Target, a WYL domain-containing protein from Sphingomonadales: MLFENDNGAETALREGIARKRCVSAVYNKRTVIVAPHQMFERHGDLFVRGVTVEIDGQKPREAKMGTFKLAGLKDVEITRKLFRPQADLLAAAEPHAADNVLTAVS

Starting binder, a nanobody numbered sequentially along its chain: QVQLVESGGGLVQAGDSLTLSCAASGRTDDIIRMGWFRQHPGKEREFVASIAWVSGRTYYADSVKGRFTISRDDVKNMVYLQMNSLKPEDTAVYYCAARAPGRPPHLGGRVDYWGQGTQVTVSS

The two are predicted to dock like this:
Amino acid sequence: MLFENDNGAETALREGIARKRCVSAVYNKRTVIVAPHQMFERHGDLFVRGVTVEIDGQKPREAKMGTFKLAGLKDVEITRKLFRPQADLLAAAEPHAADNVLTAVS
Amino acid sequence: QVQLVESGGGLVQAGDSLTLSCAASGRTDDIIRMGWFRQHPGKEREFVASIAWVSGRTYYADSVKGRFTISRDDVKNMVYLQMNSLKPEDTAVYYCAARAPGRPPHLGGRVDYWGQGTQVTVSS
Repeated sequence: MLFENDNGAETALREGIARKRCVSAVYNKRTVIVAPHQMFERHGDLFVRGVTVEIDGQKPREAKMGTFKLAGLKDVEITRKLFRPQADLLAAAEPHAADNVLTAVS
Repeated sequence: QVQLVESGGGLVQAGDSLTLSCAASGRTDDIIRMGWFRQHPGKEREFVASIAWVSGRTYYADSVKGRFTISRDDVKNMVYLQMNSLKPEDTAVYYCAARAPGRPPHLGGRVDYWGQGTQVTVSS
């Protein structure tokens, strides 16, 4: 039993960045809850830098800024869960010269 | 850990209106989408309508567009389905459904919780 698809990943992730709310997604056959910090384009593909706060309902051992290709995310939807931006982790994930930053937490 | 309870089903005449309600309880902060499915006799459940909790964005099956309206009450954790211009083809068991991620996925657009169902019968 499935809900109908409602929106693409870009809309949900942009809203999550703007509202500082985590998003739910399916990534590598697991449900992830991600705190999205920055969206960028690299060579025509969209990516988001974010901190994974849950994998299949369980918290990871440590907080890390990951990079997710939007095309690899399914069932992306904004959640109610607020997050505080982790500016140090974002700063440590320095952009490549080819990255075109579209939006980021402020 | 979410419980969904439907109410408001019944027997009505074609052209009548009916409002279904769904009360969510338990860990309702985990809910990110709620909606309605229905099941005609001998068929699989089909999508009717949904509402995204944060954005308030609504989605409808083509068969109910313009006749059905989904809404929510954030304070009461309630979801409503206003059904207008009912047809005999709308006769089904209506199920409240919720998406509350945190478990391993099924297929995309999954339902994590179901209500018990409420019968709607529309006579001609």

The site spans the target's N-terminal loop, its loop from D75 to K81, and neighbouring residues including helical E15 and R19. Several binder side chains initially gather around target F3, while CDR1 and CDR2 meet target R80. All structures and outcomes here are computed, not measured, and real binding may differ.

## Step 1: I31E, P104Y

Do I31E and P104Y make the binder less effective? Yes, the prediction is far less effective.

Binder I31, in CDR1, had a backbone hydrogen bond to target R80, and P104, in CDR3, rested against target D56. The variant cannot be placed reliably, so neither edit can be singled out. The starting design stays.

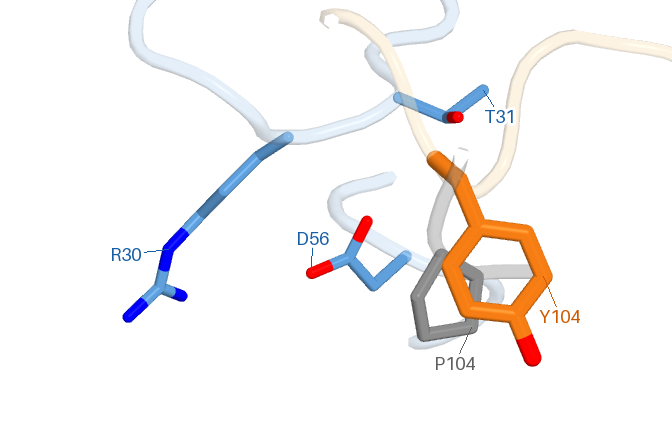
P104Y laid onto the earlier pose near target R30, T31 and D56, with the old side chain gray, the new orange and target residues blue. Throughout, dashed lines are the polar contacts of just the one model drawn; the text follows the consensus of the predictions, so the two can differ.

## Step 2: T28Y, P104Y, G108Y

Keep or cut T28Y, P104Y and G108Y? Cut; predicted binding worsens.

Binder T28 hydrogen-bonded to target R80 through its backbone, and G108 grazed target L2 and D75. Bulky tyrosines may crowd the interface, but no dependable pose emerges to show it.

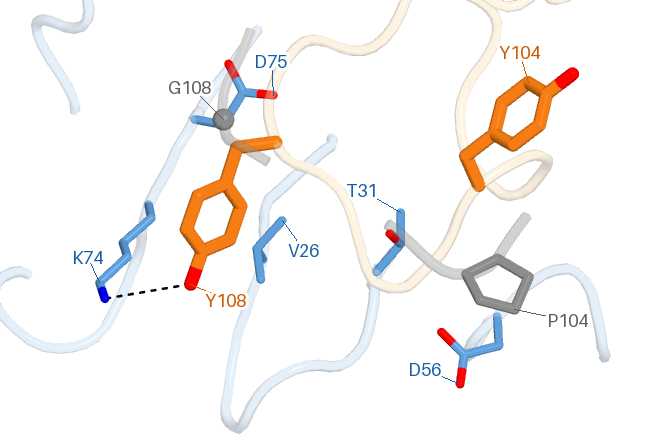
G108Y and P104Y beside target V26, T31, D56, K74 and D75.

## Step 3: G102E, R103G, G109A

Do G102E, R103G and G109A bring stronger binding? No; modelled binding roughly matches the running best, which stays.

Binder position 102 loses its backbone bond to target G57, while V111 gains one to target M1. Positions 103 and 109 keep theirs to target T31 and F3, plausibly because backbone bonds need no particular side chain.

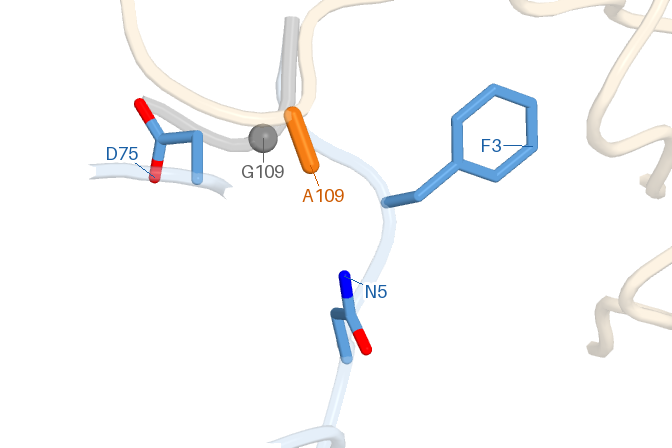
G109A beside target F3, N5 and D75.

## Step 4: D29S, V54I, G109K

Are D29S, V54I and G109K an improvement or a liability? They are a predicted liability and are dropped.

Binder D29 skimmed target R80, G109 bonded to target F3's backbone, and V54, in CDR2, nestled among target R19, R21, I78 and R80. Larger residues may fit poorly, though the pose is too uncertain to tell.

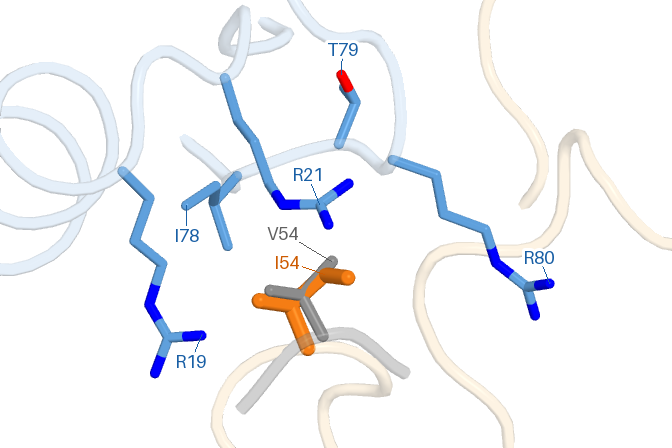
V54I among target R19, R21, I78, T79 and R80.

## Step 5: I31W, S55V

Do I31W and S55V make the binder less effective? No, it is predicted to be more effective, and both carry forward.

Binder W31 bonds to target R80's backbone and adds packing against that residue. Where serine hardly reached target E15, binder V55 now packs, perhaps against the glutamate's nonpolar stem. Binder R27 and D29 also gain salt bridges to target E54 and K81. This step cannot divide the credit.

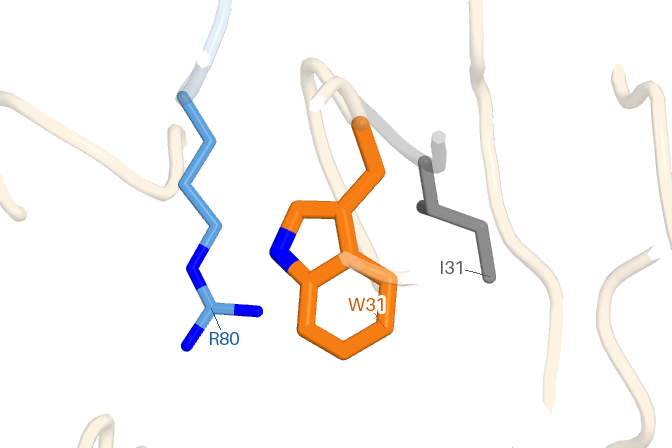
I31W beside target R80.

## Step 6: G108P

Keep or cut G108P? Keep; predicted binding improves.

Binder position 108 trades a backbone hydrogen bond to target D75 for packing against it, and binder T28 gains a hydrogen bond to target R80. Proline may help by stiffening CDR3 in a suitable shape.

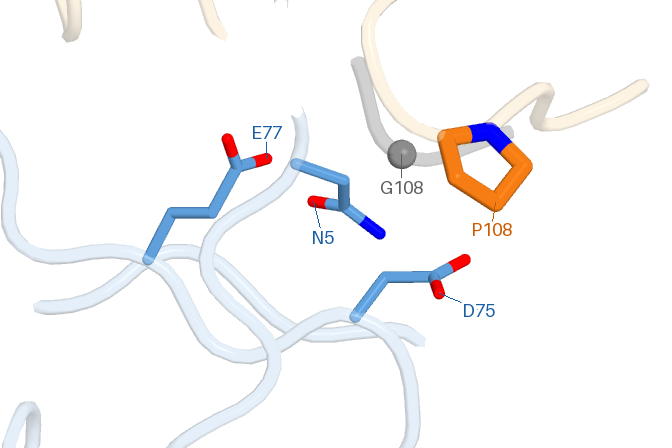
G108P beside target N5, D75 and E77.

## Step 7: R27F, D30S, I32L

Do R27F, D30S and I32L bring stronger binding? No, predicted binding weakens sharply, and they are discarded.

Phenylalanine cannot maintain binder R27's salt bridge to target E54. Binder position 30 shifts from target K81 to R80, and L32 adds target S24 to its contacts with E77 and T79. Binder T28 and D29 lose hydrogen bonds to target R80 and K81, suggesting that CDR1 is unseated.

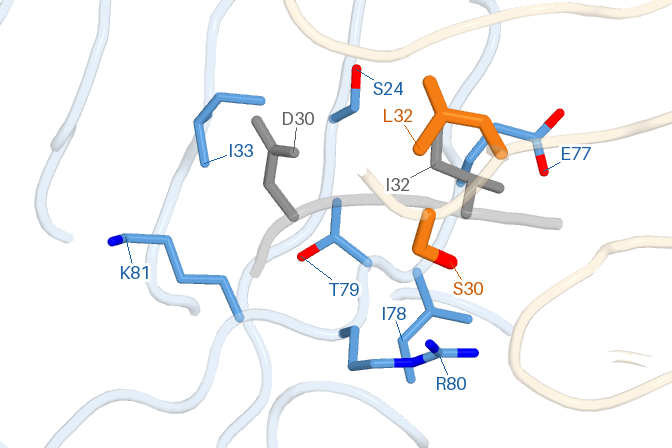
I32L and D30S near target S24, I33 and E77 to K81.

## Step 8: D30I, P104V, G109N

Do D30I, P104V and G109N help, or are they a liability? The prediction makes them a liability, so the running best stands.

Binder position 30 moves from target K81 to I33. In CDR3, V104 gives up the packing on target D56, and N109 loses the backbone bond to target F3. Proline and glycine may have supported the loop shape those contacts need.

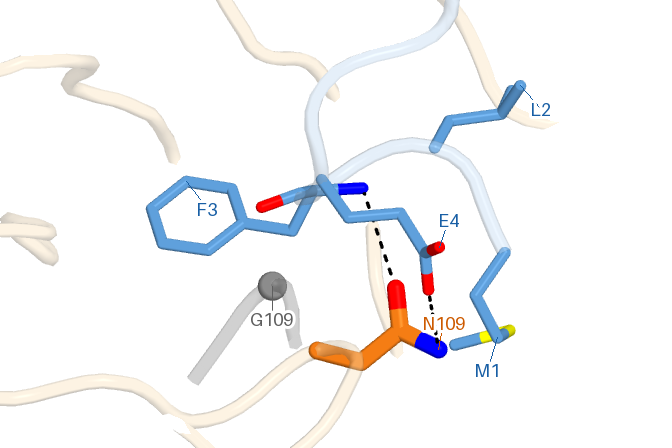
G109N beside target M1, L2, F3 and E4.

## Step 9: V55S

Does V55S make the binder less effective? Yes, far less effective in the prediction, so valine stays.

Serine only brushes target E15 and I78, and binder T28, D29 and W31 lose hydrogen bonds to target R80 and K81. This lone reversal isolates valine's value: its small nonpolar branch seems to steady contacts well beyond its own.

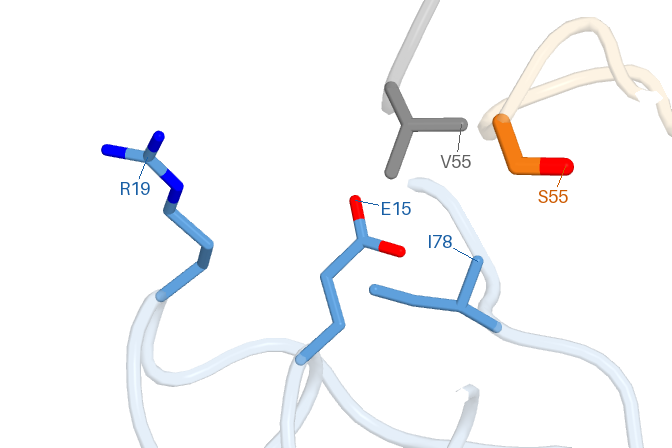
V55S beside target E15, R19 and I78.

## Step 10: D30K, V54L, R57Y

Keep or cut D30K, V54L and R57Y? Cut; predicted binding worsens greatly.

Binder D30 lay against target K81, where lysine could be repelled. Tyrosine cannot reproduce binder R57's salt bridge to target D6, and leucine enlarges the closely surrounded binder V54. Without a trustworthy pose, these remain possible causes.

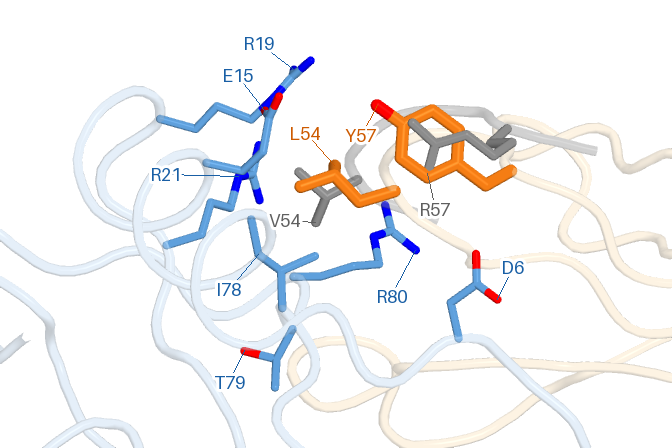
V54L and R57Y near target D6, E15, R19, R21 and I78 to R80.

## Step 11: W31I, I32L, P101L

Do W31I, I32L and P101L bring stronger binding? No, modelled binding weakens, and none is kept.

Binder I31 retains little of tryptophan's hold on target R80. L32 still meets target E77 and T79, while L101 keeps target T79 but loses target I33. Binder T28 and D29 also lose hydrogen bonds, so the cost may be spread across both loops.

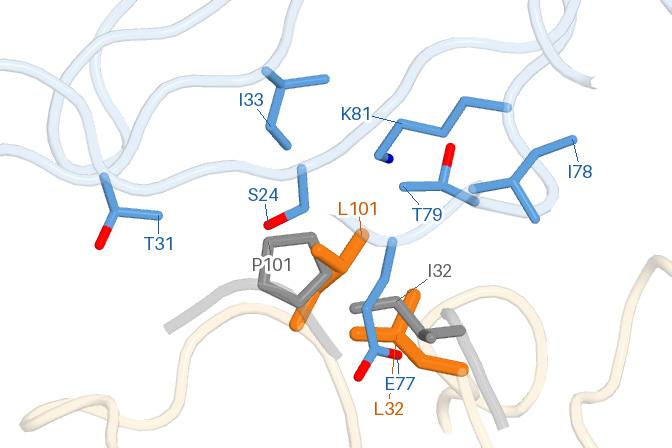
I32L and P101L near target S24, T31, I33, E77, I78, T79 and K81.

## Step 12: G102P, R103K

Are G102P and R103K an improvement or a liability? They are a large predicted liability and are dropped.

Both binder residues had only glancing contacts. P102 now packs against target S24 and T31, K103 grazes target T31 instead of D56, and binder T28 loses a hydrogen bond to target R80. These changes hardly explain so large a decline; proline may strain the loop here.

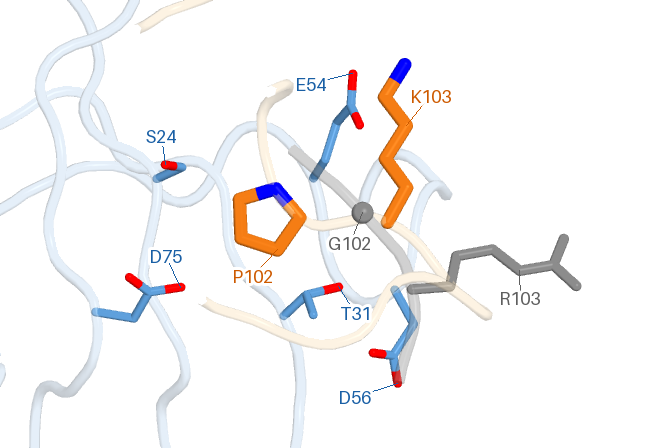
G102P and R103K near target S24, T31, E54, D56 and D75.

## Step 13: A97V, V111L

Do A97V and V111L make the binder less effective? No, the model expects it to be more effective, and both are adopted.

Binder position 97 still meets target F3, with more nonpolar surface to offer its ring, while L111 leaves that contact. CDR3 rearranges: R103 gains a salt bridge to target E54, P108 moves from target D75 to V26, and G109 releases target F3. Either edit could be responsible.

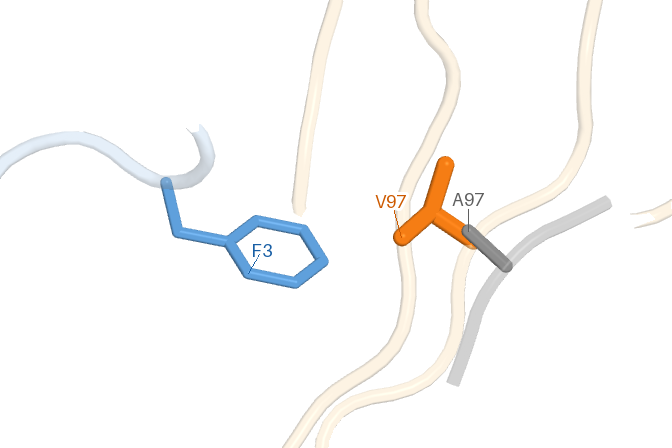
A97V beside target F3.

## Step 14: Y59N, R99M

Keep or cut Y59N and R99M? Cut; predicted binding worsens.

Binder Y59 had no steady contact, and N59 merely skims target E4. M99 packs on target F3 as arginine did, but binder R110 loses its salt bridge to target D75, and W31 and P108 lose packing. Removing positive charge may suit this acidic region poorly.

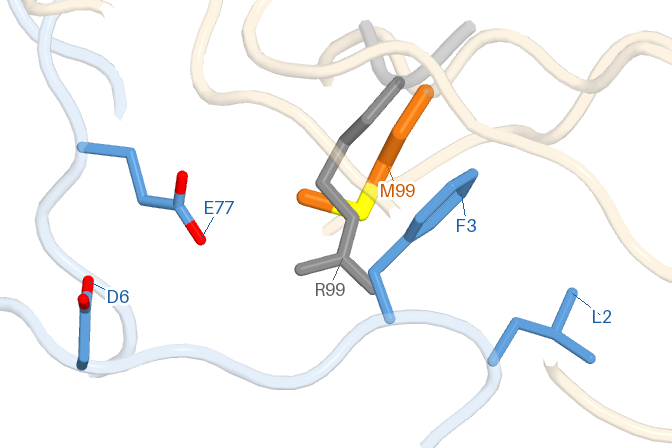
R99M near target L2, F3, D6 and E77.

## Step 15: D29N

Does D29N bring stronger binding? No; predicted binding is about level, so aspartate stays.

Binder N29 loses the salt bridge to target K81 but preserves their backbone hydrogen bond. The charge here appears dispensable.

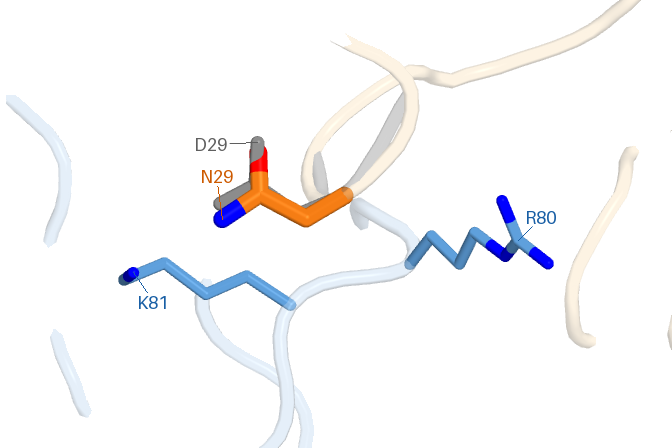
D29N beside target R80 and K81.

## Step 16: W31I, R33K, V97L

Do W31I, R33K and V97L help, or are they a liability? They improve predicted binding, and all are kept.

This time binder I31 preserves both the backbone bond and the packing with target R80, so tryptophan is not essential. Binder K33 and L97 remain on target F3, and K33 adds a hydrogen bond to target E4's backbone. Binder D29 loses its salt bridge but gains a backbone bond to target R80. A better fit around target F3 is plausible, though no edit is isolated.

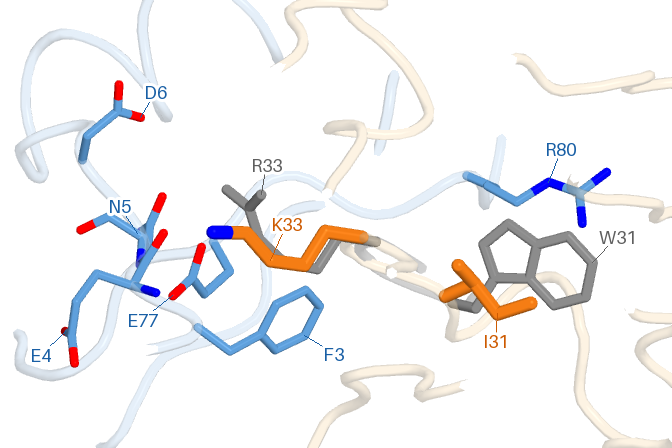
R33K and W31I near target F3, E4, N5, D6, E77 and R80.

## What the target wants

The best design overall carries R33K, S55V, A97L, G108P and V111L. Its modelled interface is confident, and its predicted binding is far better than the start's.

Final sequence: QVQLVESGGGLVQAGDSLTLSCAASGRTDDIIKMGWFRQHPGKEREFVASIAWVVGRTYYADSVKGRFTISRDDVKNMVYLQMNSLKPEDTAVYYCLARAPGRPPHLPGRLDYWGQGTQVTVSS

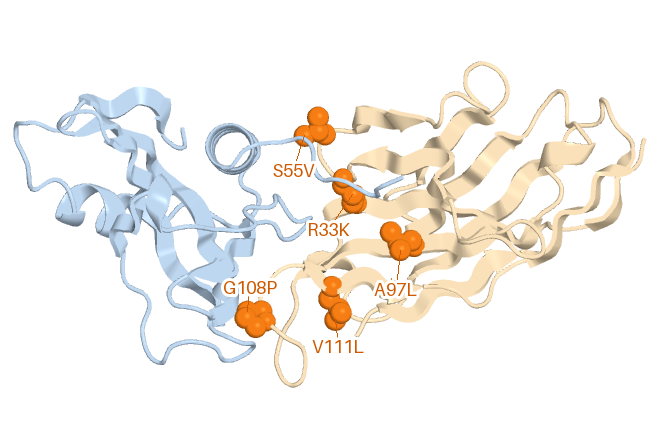
The final complex, with the target pale blue, the binder pale orange and side chains that differ from the start as orange spheres.

The predictions favor surrounding target F3 with nonpolar surface, supplied by binder F37, L97 and the long stems of K33 and R99. They favor a CDR1 backbone bonded to target R80 and K81, with a hydrophobic residue at binder position 31. Arginines at binder positions 27, 103 and 110 complement target E54, D75 and E77.

The clearest preferences, each tested alone, are valine at binder position 55, against target E15 and R19, and proline at binder position 108, which ends up against target V26 and K29 to T31.

Avoid serine at binder position 55. The predictions also discourage enlarging binder V54, replacing D30 or P104, putting proline at 102, and removing the charge of R27 or R99, though these warnings rest on edits made in combination.